The target was a tetratricopeptide repeat protein from Actinomyces israelii, possibly a single domain of it.

Target sequence: MFNSSHTKMAGCHVNAGWALGVLGRFEEALTEYREALDIYRKLPNVDQDRGDCLLRVGSVLYRDGRFEGARESYCKALEVYRRLKGAEGRQVVCLVNIGTVQVMLDRYAEALASWGEALEVYRRVGDGQEDQGDCLEEGMRELRDAMRSHEEDAR

Starting binder: MKEEYKELYEMVIAYLKEARKRGIKSPLKLKLIIRMAYIILQILFPPDDEEQKEKIKAMREVVKNAKYPKDLYKQIDNFIDLFNEFFLKNEEE

Modelled complex:
């Protein structure tokens, strides 16, 4: 079922990419992540690893100011996670990142929609924690208020 | 604390710092980034006493009413400091 050697090799590239990203060596980090993605593309049953890697690529691109590339990578990660059972937390992470990139791209209505979807995914999953439920409902109201404020400022 | 929460927290803090580093001039853009940041951070680290709740509520009002980027950058710093404190408390658990 798994090729342990190839999975470990991809994992090494991911770890190198992360370390290079921490150091601010973005093109080197992207090279490592792309090597990992090339390996994952050839393996079965690594969709979560592939999604996680795409998410990290998006983050490096965002930090490097390459917002369209970041959006594309986050969207690819989101598509992977949507096909995975139990990956709703990762969907939330992707949607938050997409919304933030959309703000940087001056796509405010799309940003608010992405953030709204993130909170809706979070609400549907519900982890049963009382304090989080209260803050989630307040967050939904705050986001609706931000959408209204955006409409007023855009006029 | 779940690993996804830690990752989301770190990303939100990074977005606030990136906005400051880039010198964003749009009050609208800054407000949206800051407001989404504290929405997420409150969900991840719900305030559990009335003093914390009132402090966050007051900070939210300052952000909503700010007219100039410099006032919003001041609030970014305040939010980063506040939620770093919350993060450290929850990391011990």
């Amino acid at each position: 079922m798994f090729n342990s050697s190839h999975t470990k090799m991809a994992g090494c590239h991911v770890n190198a990419g992360w370390a290079l990203g921490v150091l601010g060596r973005f093109e080197e980090a992207l090279t490592e992540y792309r090597e990992a993605l090339d390996i994952y593309r050839k393996l079965p049953n690594v969709d979560q690893d592939r999604g996680d890697c795409l998410l990290r690529v998006g983050s490096v691109l965002y930090r490097d100011g390459r917002f369209e590339g970041a959006r594309e990578s986050y969207c690819k990660a989101l598509e992977v996670y949507r096909r995975l059972k139990g990956a709703e937390g990762r969907q939330v992470v992707c949607l938050v990142n997409i919304g933030t990139v959309q703000v940087m791209l001056d796509r405010y209505a799309e940003a608010l929609a992405s953030w709204g979807e993130a909170l809706e995914v979070y609400r549907r999953v519900g982890d049963g924690q009382e304090d989080q439920g209260d803050c989630l409902e307040e967050g939904m109201r705050e986001l609706r208020d931000a959408m209204r404020s955006h409409e007023e400022d855009a006029r | 604390m779940k690993e996804e929460y830690k990752e989301l927290y770190e990303m939100v803090i990074a977005y606030l710092k990136e906005a400051r580093k880039r010198g964003i001039k749009s009050p609208l853009k800054l407000k949206l980034i800051i407001r989404m940041a504290y929405i997420i951070l409150q969900i991840l680290f719900p305030p559990d006493d009335e003093e914390q709740k009132e402090k966050i509520k007051a900070m939210r009002e300052v952000v909503k009413n700010a007219k100039y980027p410099k006032d919003l950058y001041k609030q970014i710093d305040n939010f980063i400091d506040l939620f770093n404190e919350f993060f450290l408390k929850n990391e011990e658990e």

All structures and binding outcomes here were predicted by computation, and none came from an assay.

The first candidate combined E10Y, M11F, I39K and I43F, and was predicted to strengthen binding. In binder helix 1, M11 had touched target V93 and N97, whereas F11 spread across target Y62, Y74, N97, T100 and V101, a surface well suited to an aromatic ring. Position 10 had no steady contact before or after. In helix 2, K39 traded some of the isoleucine's hydrophobic contacts for a salt bridge to target E138. F43 stayed against target Y122 and L136 and added a backbone hydrogen bond to Q132. The pose shifted, and binder Y15 lost its hydrogen bonds to target Y74 and N97. No single mutation could be credited, and all four went into the working design.

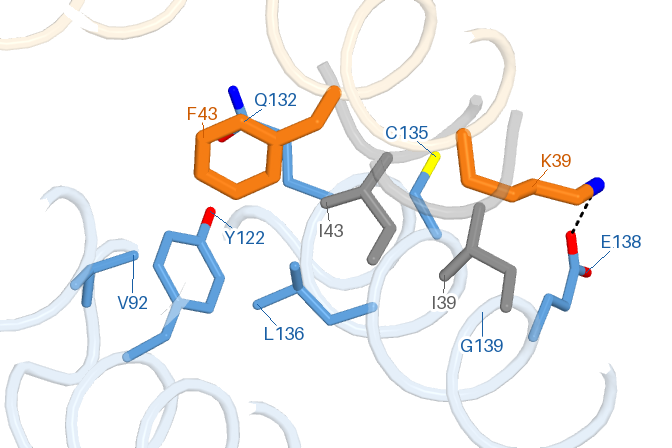
I43F and I39K near target Y122, Q132, L136 and E138, with old side chains in gray, new ones in orange and target residues in blue. In every panel, a dashed line is a polar contact in that particular model; the text follows the consensus of the predictions, so the two can differ.

Next came E4L, R22Y, L32F and M36V, and computed binding fell sharply. The complex could not be modelled reliably, so only the old contacts offered clues. Binder E4 had formed a salt bridge with target R90, which leucine cannot make, and R22 had rested against target F67. In helix 2, L32 and M36 had covered a largely hydrophobic stretch including target V103, Y108, W115 and L143. A bulkier ring at 32 or a shorter side chain at 36 might have spoiled that fit, but the effects were inseparable. The set was dropped.

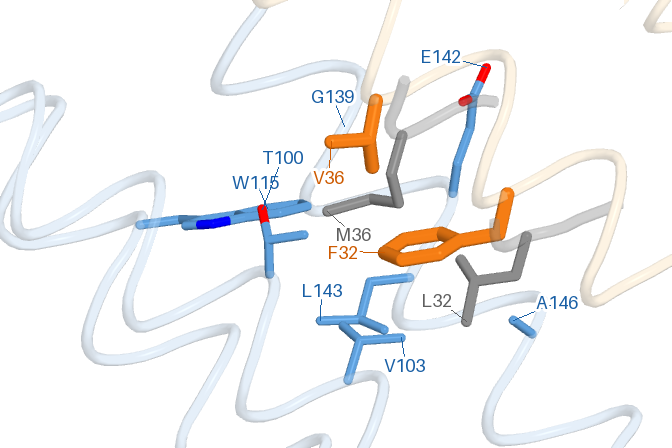
L32F and M36V beside target V103, W115, E142 and L143.

The candidate with E4R, E7K and Y10E was a much poorer predicted binder than the working design. Binder E4 and E7, early in helix 1, had paired with target R90 and R56, while Y10 had no steady partner. Reversing both charges would set positive side chains against arginines, which plausibly explained why no dependable pose emerged. None of the three was kept.

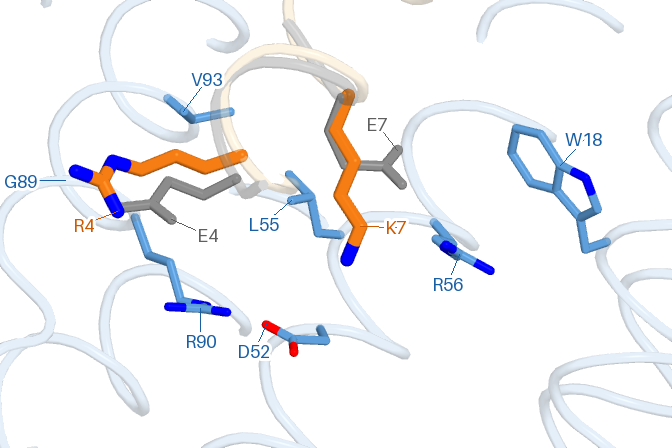
E4R and E7K near target R56 and R90, with the variant laid onto the earlier design's pose.

Together, L8Y, F11H, L32M and F43V were predicted to weaken binding greatly. Binder position 8 left target V93 and V96 for G89, and the smaller, more polar H11 only grazed the target where phenylalanine had made broad contact. M32 kept target V103 and Y108 and reached W115, but lost E142, L143 and A146. V43 no longer reached target Q132. The pose also shifted, pulling binder E4 off target G89 and R90. Packing seemed to have thinned along both helices, and the candidate was set aside.

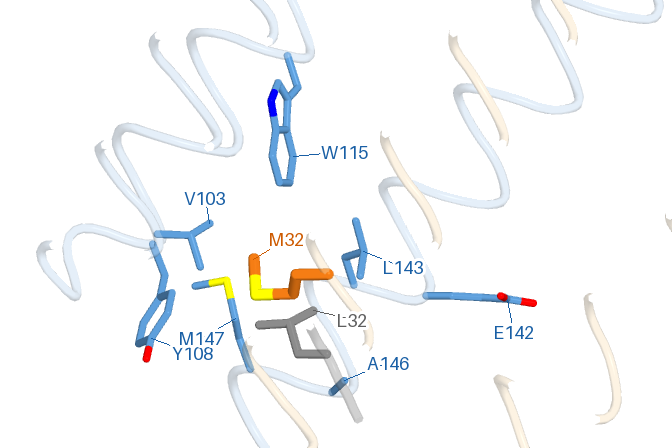
L32M among target V103, Y108, W115, E142 and L143.

With E18M alone, computed binding went up. In binder helix 1, the glutamate had lain against target Y62 and F67 without a salt bridge. Methionine kept both contacts and added target R63 and M104. A flexible, nonpolar side chain probably suited this aromatic patch better than a charge that is costly to shield from water. Binder K29 also moved its hydrogen bond from the backbone of target M104 to that of V103. M18 joined the working design.

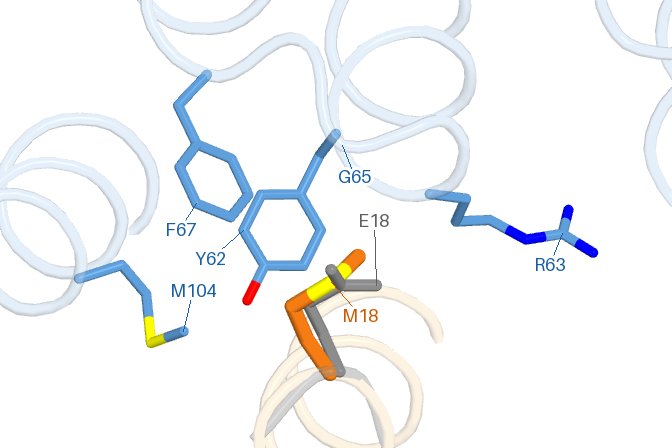
E18M beside target Y62, R63, F67 and M104.

K29L, I40V and F43L, all in binder helix 2, made a far poorer predicted binder. K29 had supplied a salt bridge to target D106 and a hydrogen bond to the V103 backbone, neither possible for a leucine side chain. The other two mutations shrank the side chains facing target V96 and W115, and target Y122 and L136. Any of these changes could have mattered, and the pose was too uncertain to tell. The working design stood.

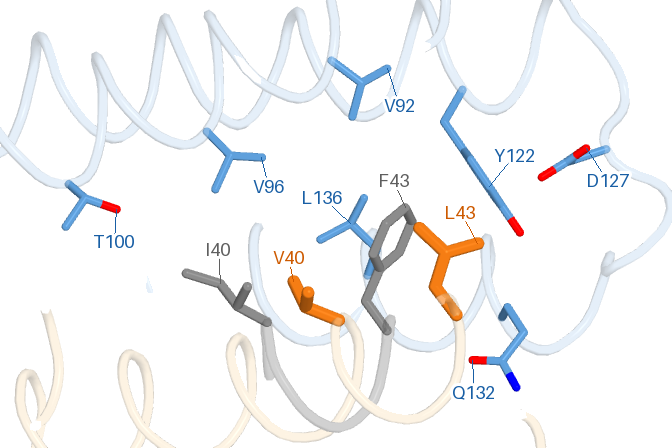
F43L and I40V near target V96, Y122, Q132 and L136.

R35Q was predicted to weaken binding. Arginine and glutamine at this helix 2 position both lay against target E142, and contacts elsewhere were reshuffled, with binder F11 losing target V101. The contacts did not clearly explain the decline, although a positive charge beside a glutamate may have helped even without a steady salt bridge. R35 stayed.

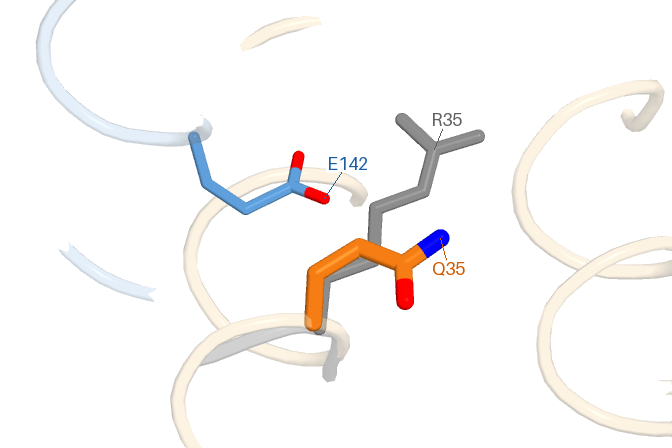
R35Q next to target E142.

When E4R was tested by itself, computed binding dropped steeply. Binder E4 had sat against target G89 and R90, forming a salt bridge with the latter, and the arginine variant had no trustworthy pose. This one reversal was therefore enough to upset the model, consistent with the earlier candidates that removed the same acid. E4 was retained.

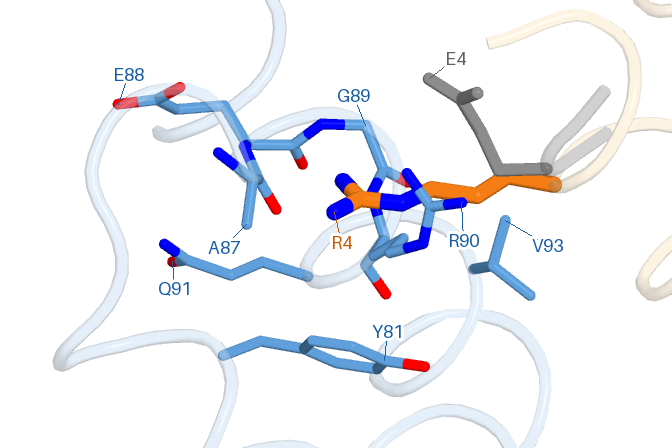
E4R near target G89, R90 and V93, with the variant laid onto the earlier design's pose.

The Y5L candidate was a much poorer predicted binder. Near the start of binder helix 1, tyrosine had covered target G89 and V93. Glycine leaves room for a flat ring to approach closely, and leucine may have been unable to fill that space in the same way. With no reliable pose, this remained an inference, and Y5 was kept.

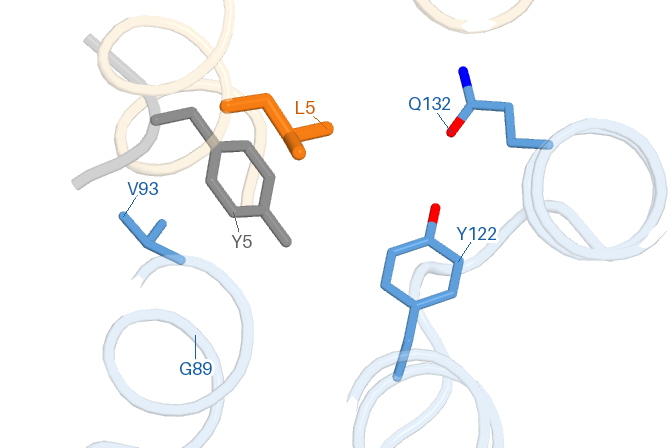
Y5L near target G89, V93 and Y122.

Combining F11M, M18Q and Q42G was predicted to weaken binding severely. The first mutation removed the binder's ring from the surface around target Y62, Y74 and T100, and the second put a polar amide where methionine had met target F67 and M104. Binder Q42 had only brushed target C135 and E138, but glycine tends to destabilize a helix. The binder could not be placed with confidence, nor the blame divided, and all three were discarded.

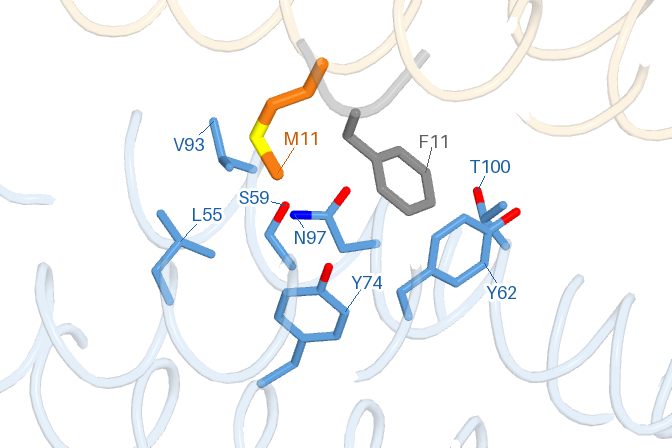
F11M among target Y62, Y74, N97 and T100.

F43I, a return to the starting residue, sent computed binding far down. Binder F43 had nestled against target Y122, Q132 and L136, with a backbone hydrogen bond to Q132, and the variant yielded no dependable pose. Isoleucine had fitted in the starting design, so the shifted arrangement had apparently come to rely on the larger ring. F43 remained.

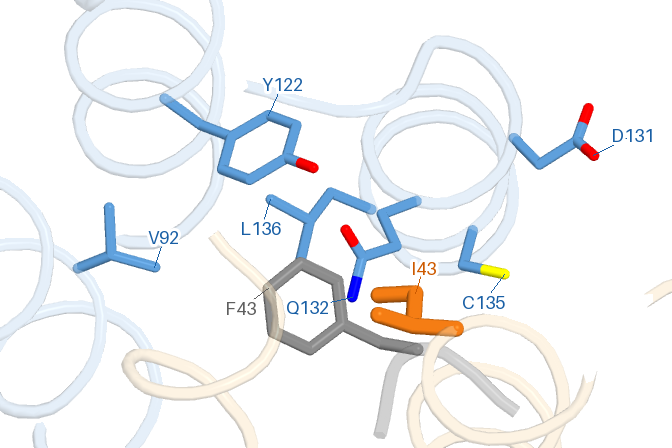
F43I near target Y122, Q132 and L136, with the variant laid onto the earlier design's pose.

M36Y was predicted to weaken binding considerably. In the middle of binder helix 2, tyrosine kept methionine's contacts with target W115, G139 and L143, added E142, and hydrogen-bonded to the L143 backbone. Those contacts alone did not account for the result. However, binder K29 came off target V103 and binder L32 off target E142, suggesting that the bulky ring disturbed how the helix was seated. The mutation was not adopted.

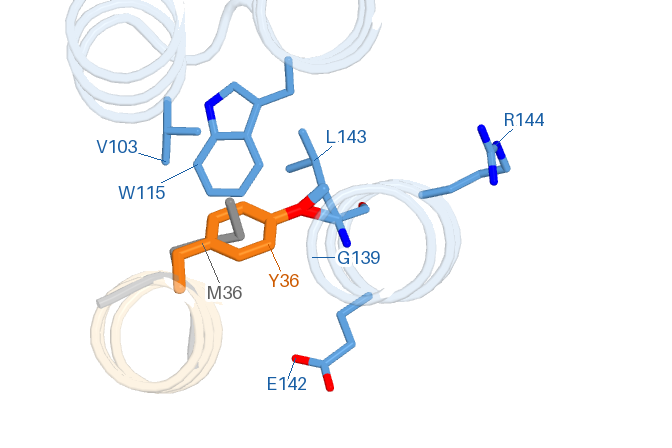
M36Y beside target W115, G139, E142 and L143.

With R22F, the design became a far poorer predicted binder. Toward the end of binder helix 1, arginine had lain against target F67. Phenylalanine might have seemed a natural partner for that ring, but the binder took a different pose, with F22 at target C135 and E138. The contacts did not reveal why, though an exposed hydrophobic ring may have encouraged another placement. R22 was left in place.

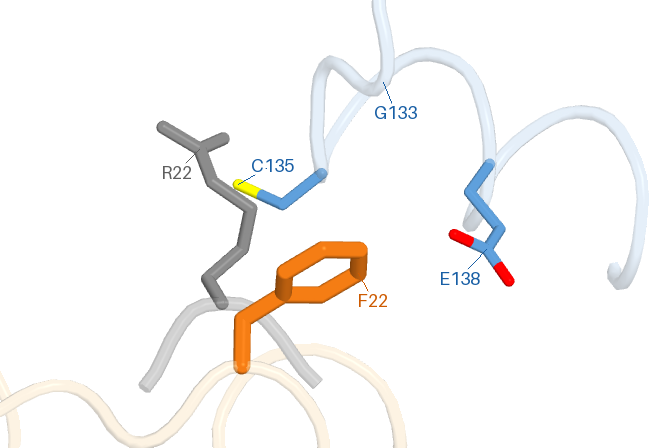
R22F near target C135 and E138, with the old binder laid onto the new pose.

Computed binding went down with E7L. Binder E7 had touched target L55 and formed a salt bridge with R56. Leucine turned up instead among target L112, W115, L143 and M147, in a different pose. The charge pair had probably helped to orient helix 1, while the nonpolar replacement could settle on another hydrophobic patch. The working design kept E7.

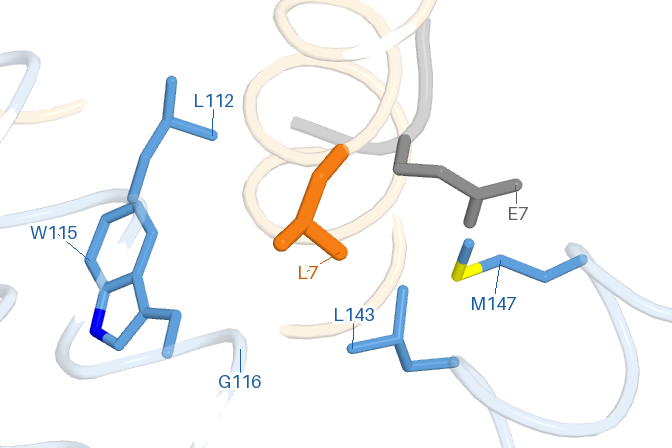
E7L among target L112, W115, L143 and M147, with the old binder laid onto the new pose.

K29F was predicted to weaken binding markedly. Lysine's salt bridge to target D106 and hydrogen bond to the V103 backbone were gone, and the binder was repositioned with F29 against target Y62. Alongside the earlier candidate containing K29L, this suggested that these polar links helped fix the start of helix 2. Lysine was retained.

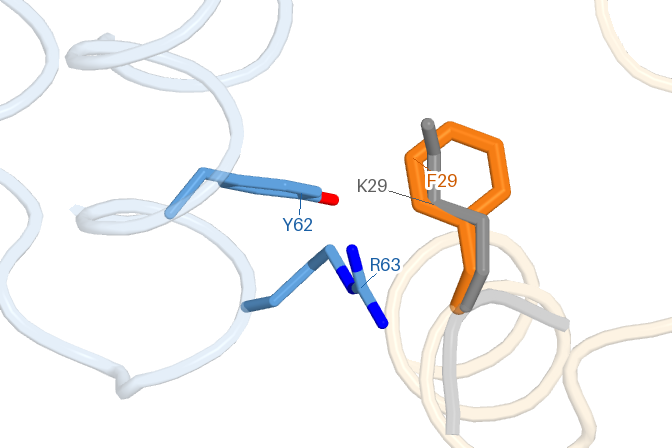
K29F near target Y62 and R63, with the old binder laid onto the new pose.

The candidate carrying L28K, M36L and Q42M was a better predicted binder. At the start of binder helix 2, L28 had lacked a steady contact, whereas K28 reached target D153 with a salt bridge and S149 with a hydrogen bond. L36 preserved the contacts with target W115, G139 and L143 and added V103, without the bulk of tyrosine. M42 only skimmed target C135. The new polar links and the leucine's fit were both plausible contributors, but neither was tested alone. All three entered the working design.

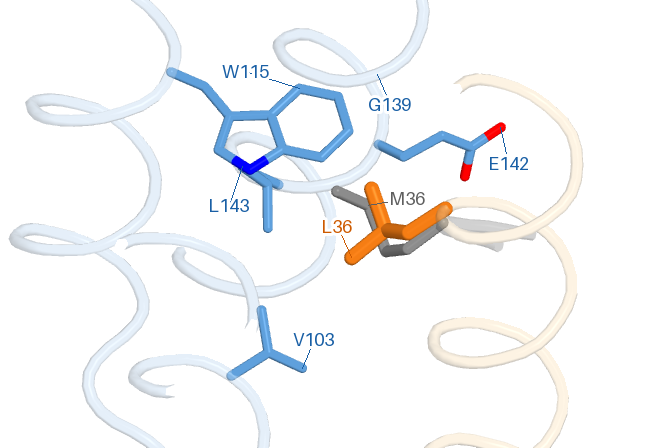
M36L among target V103, W115, G139 and L143.

F86L left computed binding essentially unchanged. This position lay in binder helix 4, and neither side chain made steady contact with the target, so little effect was to be expected. The working design kept F86.

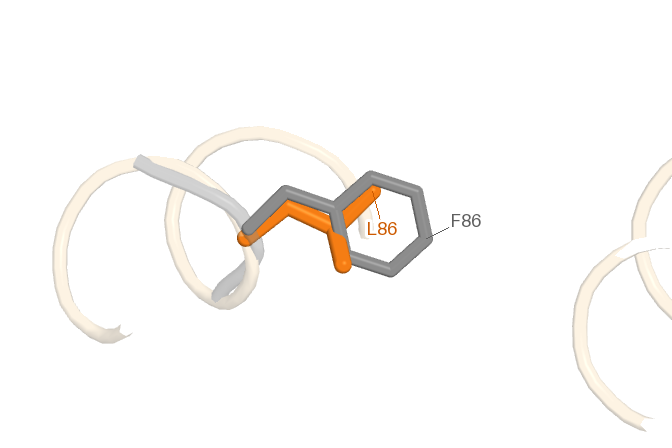
F86L, with no target residue close enough to be drawn.

F43E produced a much poorer predicted binder. It replaced the binder's ring against target Y122 and L136 with a charged group, and no credible pose was found. Burying an acid there would be costly, but since isoleucine had also fared badly, the loss of the ring's size and shape probably mattered too. The mutation was rejected.

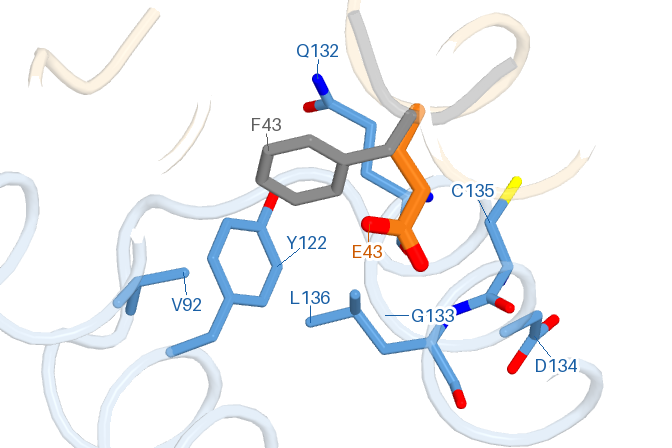
F43E near target Y122, Q132 and L136, with the variant laid onto the earlier design's pose.

The best design overall carried E10Y, M11F, E18M, L28K, M36L, I39K, Q42M and I43F. It was a far better predicted binder than the starting design, and its interface was modelled with confidence.

Final binder: MKEEYKELYYFVIAYLKMARKRGIKSPKKLKLIIRLAYKILMFLFPPDDEEQKEKIKAMREVVKNAKYPKDLYKQIDNFIDLFNEFFLKNEEE

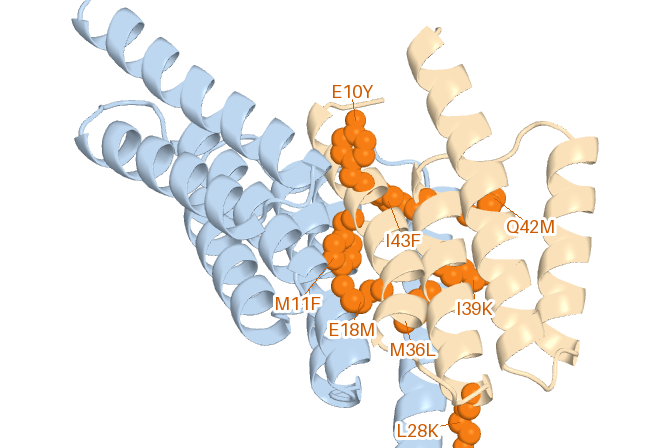
The whole final complex, with the target in pale blue, the binder in pale orange and side chains that differ from the start as orange spheres.

The predictions favored two binder helices with closely fitted hydrophobic side chains, flanked by complementary charges. On helix 1, single mutations supported an acid at 4 for target R90, an acid at 7 for target R56, tyrosine at 5 by target V93, methionine at 18 against target Y62, F67 and M104, and arginine at 22 beside target F67. On helix 2, they supported lysine at 29 for target D106, arginine at 35 beside target E142, and phenylalanine at 43 against target Y122 and L136.

Other preferences rested on combined mutations and were less certain. These were phenylalanine at binder position 11 for the surface around target Y62 and Y74, medium-sized aliphatic side chains at 8, 32, 36 and 40 along target V93, V96, V103 and W115, and lysines at 28 and 39 for target D153 and E138.

The models argued against reversing or removing the charges at binder positions 4, 7, 22, 29 and 35, giving up the rings at 5 and 43, and placing a side chain as bulky as tyrosine at 36. Added hydrophobicity was favored where it completed an existing patch, as at 18, but at 7, 22 and 29 it moved the binder to another pose with weaker predicted binding.